# Fitting a minibinder to an orphan protein

The surface this minibinder covers has two parts: a sheet with adjoining loops, where hydrophobic side chains lie beside lysine and arginine, and a helical stretch rich in aromatic and aliphatic residues. The target is an orphan protein, or possibly one domain of it.

Target sequence: MSELKSQSITKEMWQQIEKEMSDGWVNIVFAYKGHELTVNRVRVSESKTCLQVYIDGFIKGEWVSFSGDKGFSDKAPAILPDVWGKKTRAKYNRRFKETMTRIWGKRGVKREYPDLDDSLVFHIPNFSKASVLCRQYKKLEGIELVSAHFVKAEGL

Starting binder, 68 residues: SKLKIAIDLLKEIEEYLKSKKDEGNFFIKPGEIPEPFNFDDYIEYLIQQKFNLKPLKRYVEEEEKKQQ

Backbone model:
């Protein structure tokens, strides 16, 4: 049985965490409800990086899903919506809506697609801003810090 | 024609889906992604595959039957 060493996170520590997450290289680990959350900065395109959150060392593609109104797969860890980024998207993209409206007319399309203007919720492992991630995580009861660079450097 | 407009959209969606490999069957570990992966693009792929493609295909197939 291994022991996870973690500590409560003060307001000053959150400031340091956010500063570290804003750097080009990030490796911060949290403990939350018996899970380890690893945060790295990763490239998502040629010119763009994001913070990415791994749950117990993994991201599985199947975790990203629409499942009723939950916005994540039933196969995903239950904590996923607490620790991943929420995204809202139109169920039908603009091109689809325009095409179907041309086919059915304005009133007809709403009759054929009563859900035409529905949105879907997804959760993805990315946060584009450290401030957004930290604001969300500060609200999590029992979130603790396992490791960060400033803790080692300052003996905190 | 309305059918042609729908066929053109269907071709665009199908071409988009072919250009995006099925990436849902994968594990990602820290430091193991050799190329950039964009989850915003992935949820758009899921939406088009799951909600846009099938209704459009059905409409086209039924309209093509009417023109035989």

All structures and binding changes here are computed predictions, unconfirmed by measurement. Each mutant is made from the current lead, initially the starting binder, and its swaps carry forward only if predicted binding improves.

## The middle helix, its preceding loop and the flanking helices

Binder Ile43, in the middle helix, rests against target Lys87, Arg89 and Phe122. Does Ile43Val bind less well than the current lead? No, it is predicted to bind about as well. Valine keeps only Phe122, but binder Leu46 and Ile47 gain contacts that may compensate.

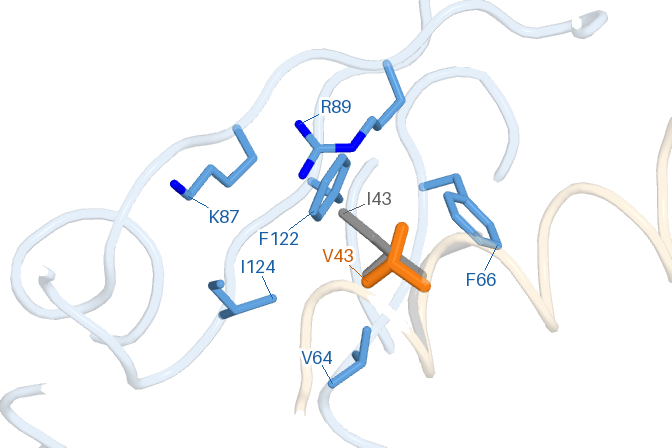
Ile43Val near target Lys87, Arg89 and Phe122, with the old side chain gray, the new orange and target residues blue. Each close-up shows one of several predicted models, with close polar atoms joined by dashes; the text follows the consensus of the predictions, so the two can differ.

Binder Phe27, in the loop, lies on target Phe58 and Lys60. Is Phe27Pro a gain or a loss? A predicted gain, and this mutant becomes the current lead. Proline has no stable partner, and neighboring backbone hydrogen bonds to the target disappear, while binder Ile28 reaches target Gly61 and binder Ile33 reaches target Ile59. Proline's rigidity may favor a better loop shape.

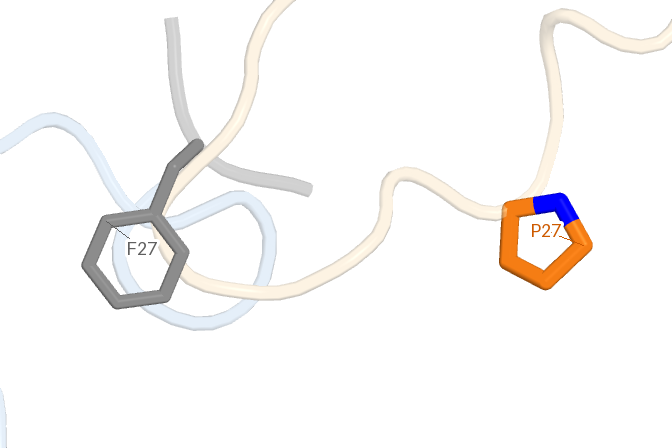
Phe27Pro, with the old binder overlaid on the new pose and no target residue close enough to draw.

Binder Tyr42 touches target Val64, and binder Tyr59, in the last helix, touches target Ile103 and Trp104. Should we expect Tyr42Leu/Tyr59Phe to help? Yes, improvement is expected, and both swaps join Pro27 in the current lead. Both keep their partners, while first-helix Ile5 and Ile13 gain target Thr99 and Phe96. Shedding hydroxyls may suit these nonpolar patches, though neither swap can be credited alone.

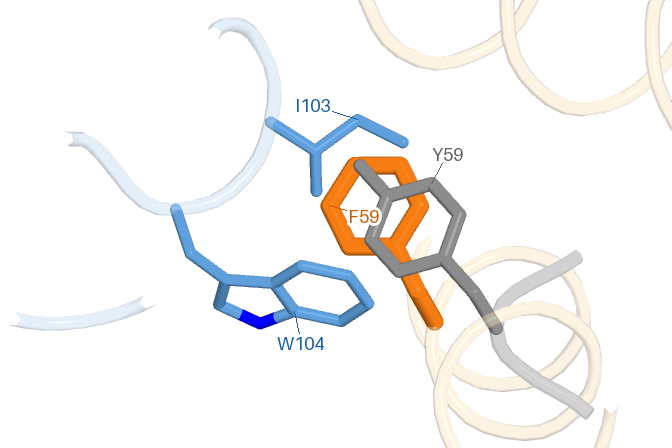
Tyr59Phe beside target Ile103 and Trp104, with the old binder overlaid on the new pose.

Binder Pro30, in the loop, meets target Glu62. What is the expected outcome of Pro30Tyr? Probably diminished binding. Tyrosine only grazes target Gly61 and Glu62, so the loop may give up proline's stiffness for little return.

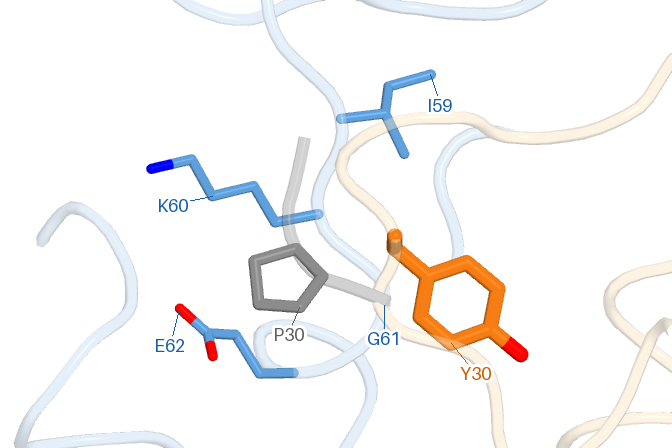
Pro30Tyr near target Gly61 and Glu62.

Binder Ile43 now also reaches target Ile124, and binder Lys50, ending the same helix, leans on target Phe66. Would Ile43Val/Lys50Gln disrupt binding? Yes, predicted binding weakens. Valine touches target Phe66 and Phe122, while glutamine scarcely reaches Phe66. Lysine's longer hydrocarbon stem may cover that ring better.

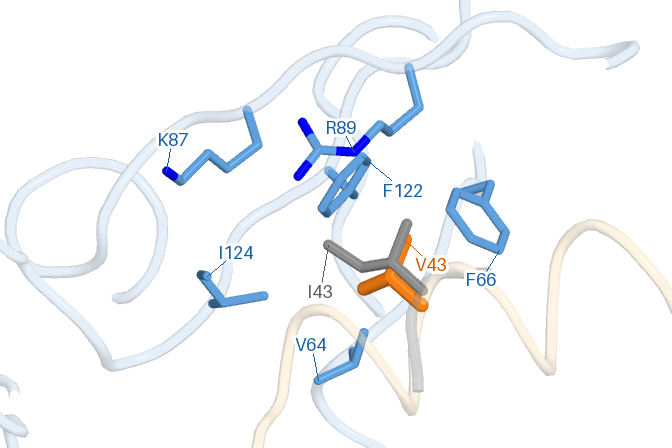
Ile43Val near target Phe66, Phe122 and Ile124.

Binder Pro27 has no stable partner, whereas middle-helix Phe39 nestles against target Val64, Ile124 and Pro125. Does Pro27Ile/Phe39Ile bind less well? Yes, far less well in the prediction. The binder shifts and regains its loop's backbone hydrogen bonds to the target, but its Ile39 keeps only Pro125. An aromatic ring may be needed to span that patch.

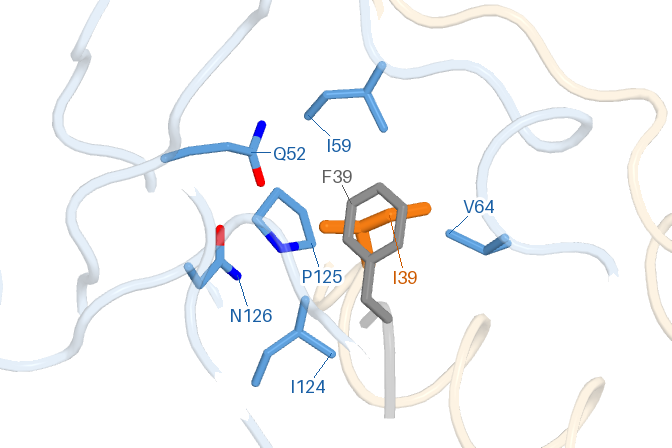
Phe39Ile near target Val64, Ile124 and Pro125.

Binder Ile43 still spans target Lys87, Arg89, Phe122 and Ile124. Is Ile43Val alone a gain or a loss in this setting? The prediction is a wash, so isoleucine stays. Valine retains Arg89 and Phe122, suggesting that a smaller branched hydrophobe suffices.

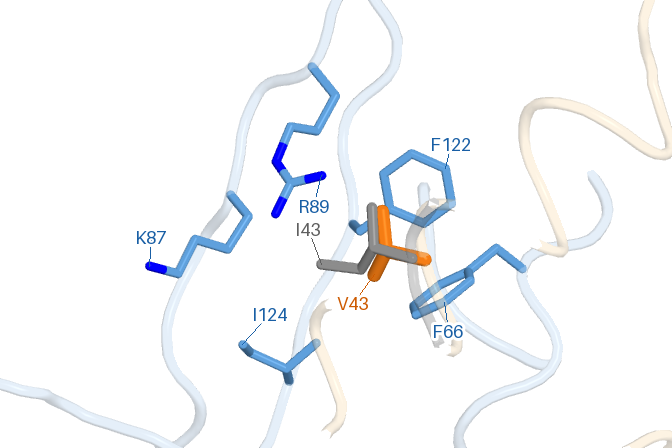
Ile43Val beside target Arg89 and Phe122.

## Around the target's helical patch

Binder Leu9, in the first helix, covers target Arg95, Phe96 and Thr99, and binder Ile33 touches target Ile59. Should Leu9Lys/Ile33Val improve binding? No, expect a decline. Valine keeps its partner, but lysine loses Arg95, as does the salt bridge from binder Glu12. A positive charge beside arginine is a plausible cause.

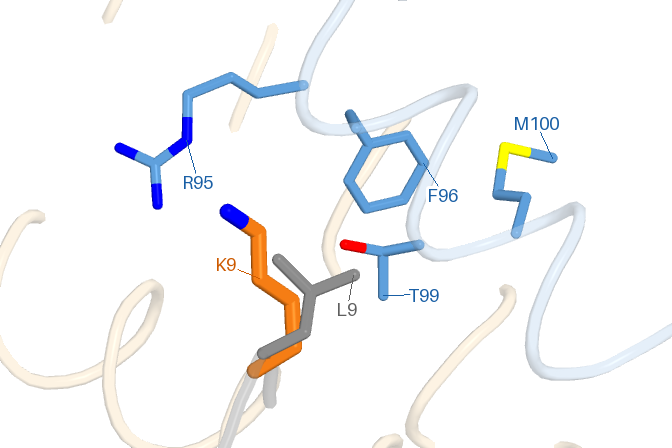
Leu9Lys near target Arg95, Phe96 and Thr99.

Binder Phe37, in the loop, brushes target Arg43 and Val44, while last-helix Leu53 meets target Phe96. What should we expect of Phe37Lys/Leu53Phe? Much weaker predicted binding. Lysine finds no lasting partner, phenylalanine keeps Phe96, and binder Asp40 loses its salt bridge to target Lys87. Added positive charge may suit this basic region poorly, though the larger ring could also contribute.

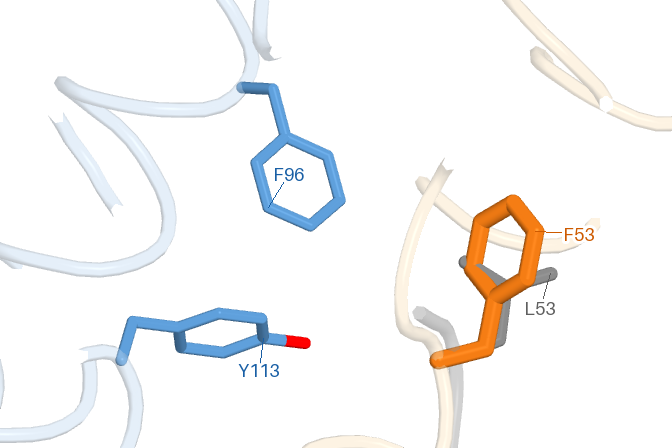
Leu53Phe beside target Phe96 and Tyr113.

Binder Asn52, just before the last helix, makes backbone hydrogen bonds with target Tyr92 and Tyr113, and binder Phe59 rests on target Ile103 and Trp104. Would Asn52Trp/Phe59Leu disrupt binding? Yes, modelled binding falls. Tryptophan bonds to target Lys91's backbone and touches Tyr92, Asn93 and Phe96, while leucine adds target Met100. This packing may not repay the loss of asparagine's bonds.

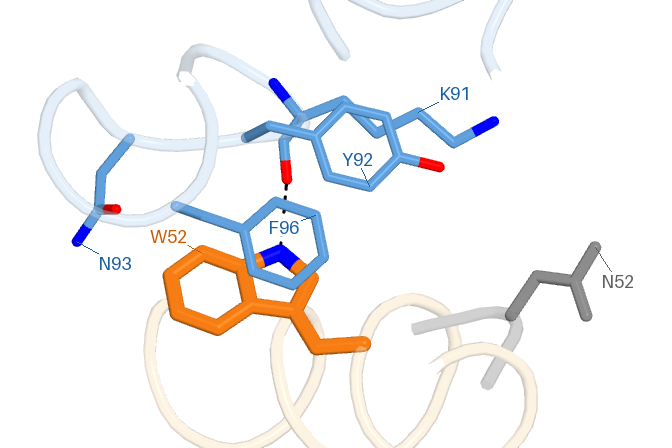
Asn52Trp near target Lys91, Tyr92 and Phe96, with the old binder overlaid on the new pose.

## Across the target's sheet and neighboring surfaces

Binder Ile13 touches target Phe96, and middle-helix Leu46 contacts target Val64 and Phe122. Does Ile13Arg/Leu46Ile bind less well? Yes, the predicted loss is large. Arginine merely skims target Asn93, and isoleucine trades Val64 for target Phe66. Both swaps may spoil hydrophobic fit, one through charge and the other through shape.

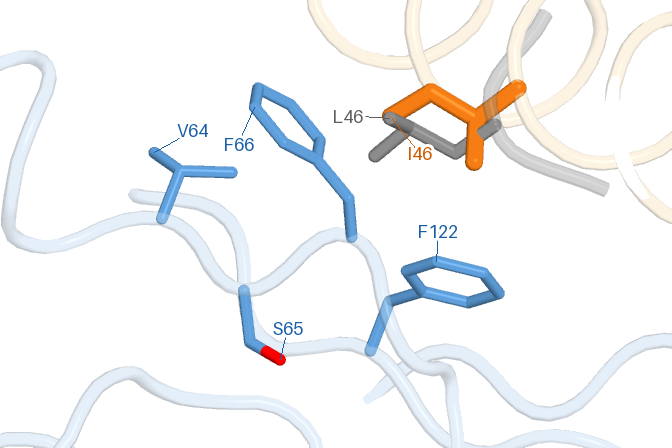
Leu46Ile near target Val64, Phe66 and Phe122.

With binder Leu46 on target Val64 and Phe122, is Leu46Lys a gain or a loss? A loss, by prediction. Lysine hydrogen-bonds to the backbone of target Gly61 and Val64 but leaves Phe122. The new bonds probably cannot offset placing a charge on a greasy surface.

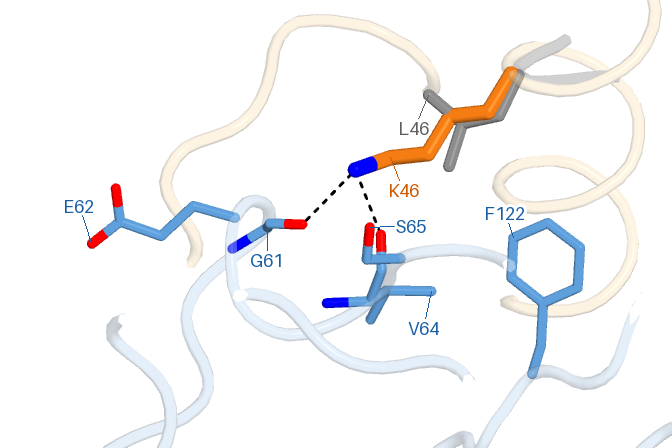
Leu46Lys near target Gly61, Val64 and Phe122.

Binder Ile43 sits on the target's sheet, and its neighbor Glu44 hardly reaches target Asn93. Should we expect Ile43Val/Glu44Asp to help? No, expect a steep decline. Valine keeps only target Phe122, while aspartate forms a salt bridge with target Arg89. Since valine alone is tolerated, suspicion falls on aspartate or the combination, but the contacts offer no clear explanation.

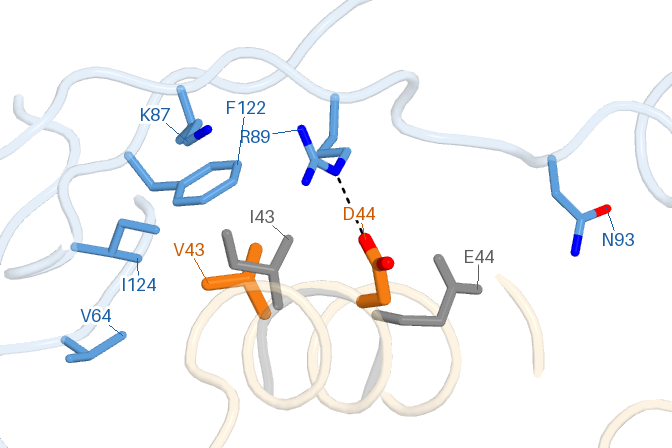
Ile43Val/Glu44Asp near target Arg89, Asn93 and Phe122.

Binder Leu42 touches target Val64, and last-helix Pro55 fits against target Trp104 and Tyr113. What is the expected outcome of Leu42Val/Pro55Met? Greatly diminished predicted binding. The mutant cannot be placed reliably, so its contacts are unknown and neither swap can be singled out.

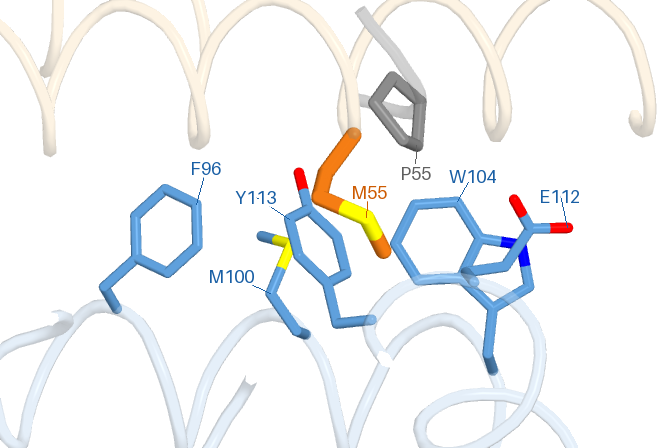
Pro55Met overlaid on the earlier design's pose, near target Trp104 and Tyr113.

Binder Phe26, in the loop, has no consistent target contact. Would Phe26Leu disrupt binding? No, predicted binding looks undisturbed, and phenylalanine stays. Leucine also lacks a partner, which may explain the tolerance.

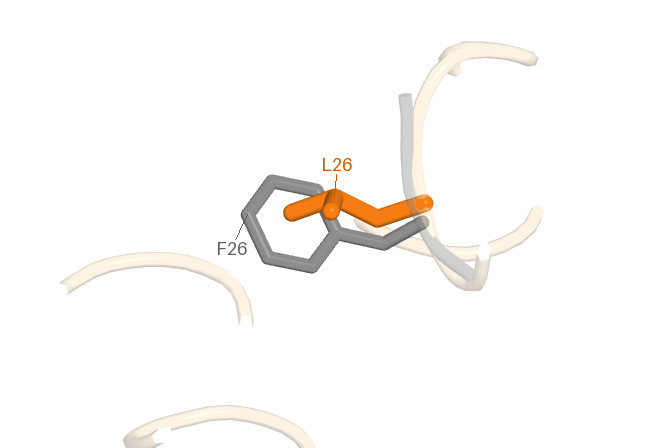
Phe26Leu, with no target residue near enough to show.

Binder Asp40, in the middle helix, forms a salt bridge with target Lys87. Does Asp40Glu bind less well? Yes, computed binding drops sharply. Glutamate bridges both target Lys87 and Arg89, but binder Ile5, Ile13 and Ile28 lose contacts. The extra length may nudge the binder out of position, although the contacts hardly explain so large a drop.

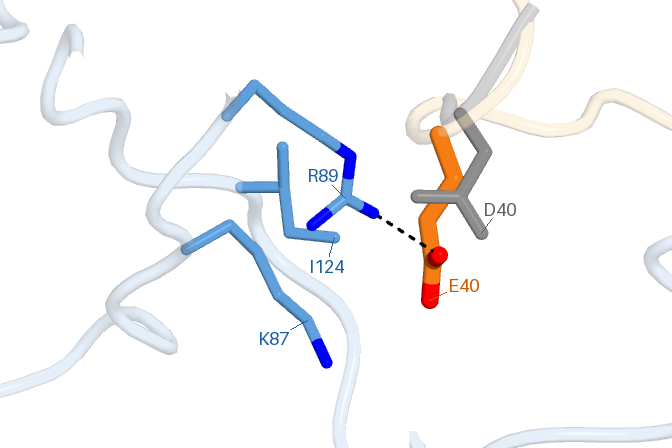
Asp40Glu beside target Lys87 and Arg89.

## The flanking helices and connecting loops

Binder Leu9 lies on target Arg95, Phe96 and Thr99, and binder Phe59 on target Ile103 and Trp104. Is Leu9Phe/Phe59Leu a gain or a loss? A predicted loss. Phenylalanine adds target Met100, but leucine lets go of Ile103. Where the hydrophobic bulk sits seems to matter even when its total is unchanged.

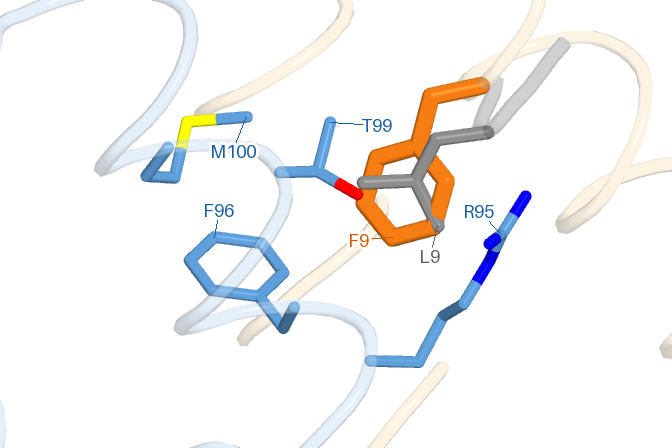
Leu9Phe near target Arg95, Phe96, Thr99 and Met100.

Binder Pro36, in the loop, lies along target Arg43, Val44 and Ser45, while middle-helix Gln48 grazes target Asn93. Should Pro36Thr/Gln48Glu improve the binder? No, a large decline is expected. Glutamate hydrogen-bonds to Asn93, but threonine retains only a glancing contact with Arg43. Losing proline's fit against the strand may outweigh the new bond.

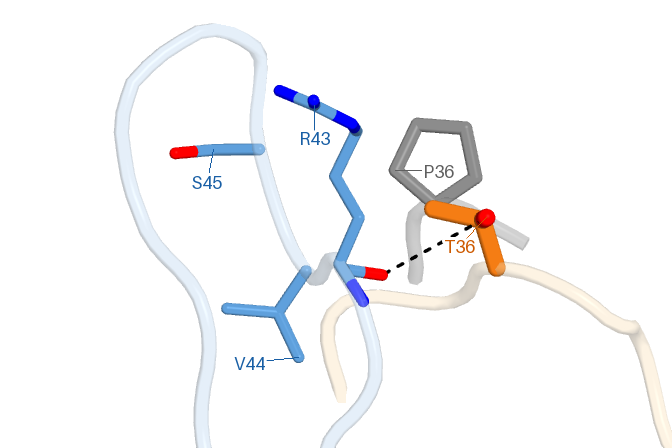
Pro36Thr near target Arg43, Val44 and Ser45.

Binder Asn52 has backbone hydrogen bonds with target Tyr92 and Tyr113. Would Asn52Asp disrupt binding? Yes, severely, according to the prediction. Aspartate barely reaches either tyrosine. It matches asparagine in size, but its charged side chain cannot donate hydrogen bonds, which probably matters here.

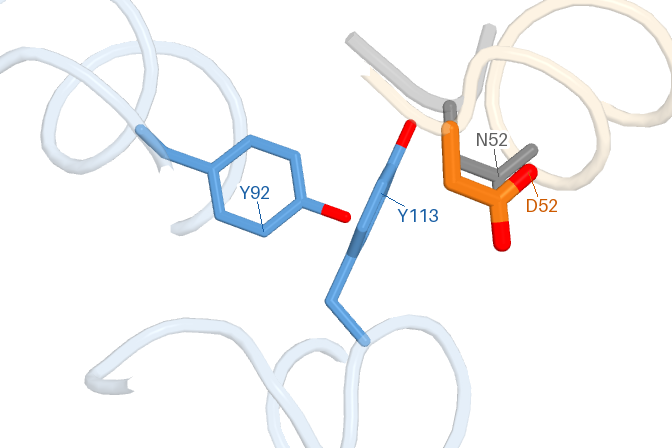
Asn52Asp beside target Tyr92 and Tyr113.

## The whole interface

The best design overall carries Phe27Pro/Tyr42Leu/Tyr59Phe. It is predicted to bind far better than the start, with a confidently modelled interface.

Final sequence: SKLKIAIDLLKEIEEYLKSKKDEGNFPIKPGEIPEPFNFDDLIEYLIQQKFNLKPLKRFVEEEEKKQQ

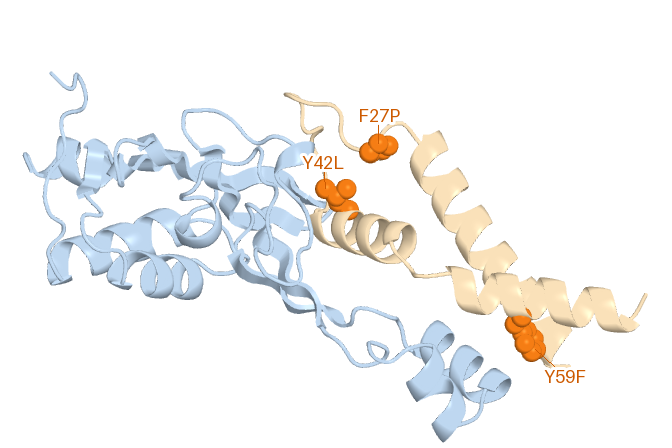
The final complex, with the target pale blue, the binder pale orange and the changed side chains as orange spheres.

The predictions favor a hydrophobic middle helix, with binder Phe39, Leu42, Leu46 and isoleucine or valine at 43 covering target Val64, Phe122 and Ile124. Against the target's helical patch, they favor nonpolar binder residues such as Leu9, Ile13 and Phe59, though that evidence comes from paired swaps. Proline is favored at binder positions 27 and 30, and possibly at 36 and 55.

The polar positions look exacting: a short acid at binder 40 for target Lys87, and a neutral amide at binder 52 for target Tyr92 and Tyr113. The predictions argue against positive charges on the binder's hydrophobic face, and against trading snug packing for an extra hydrogen bond or salt bridge.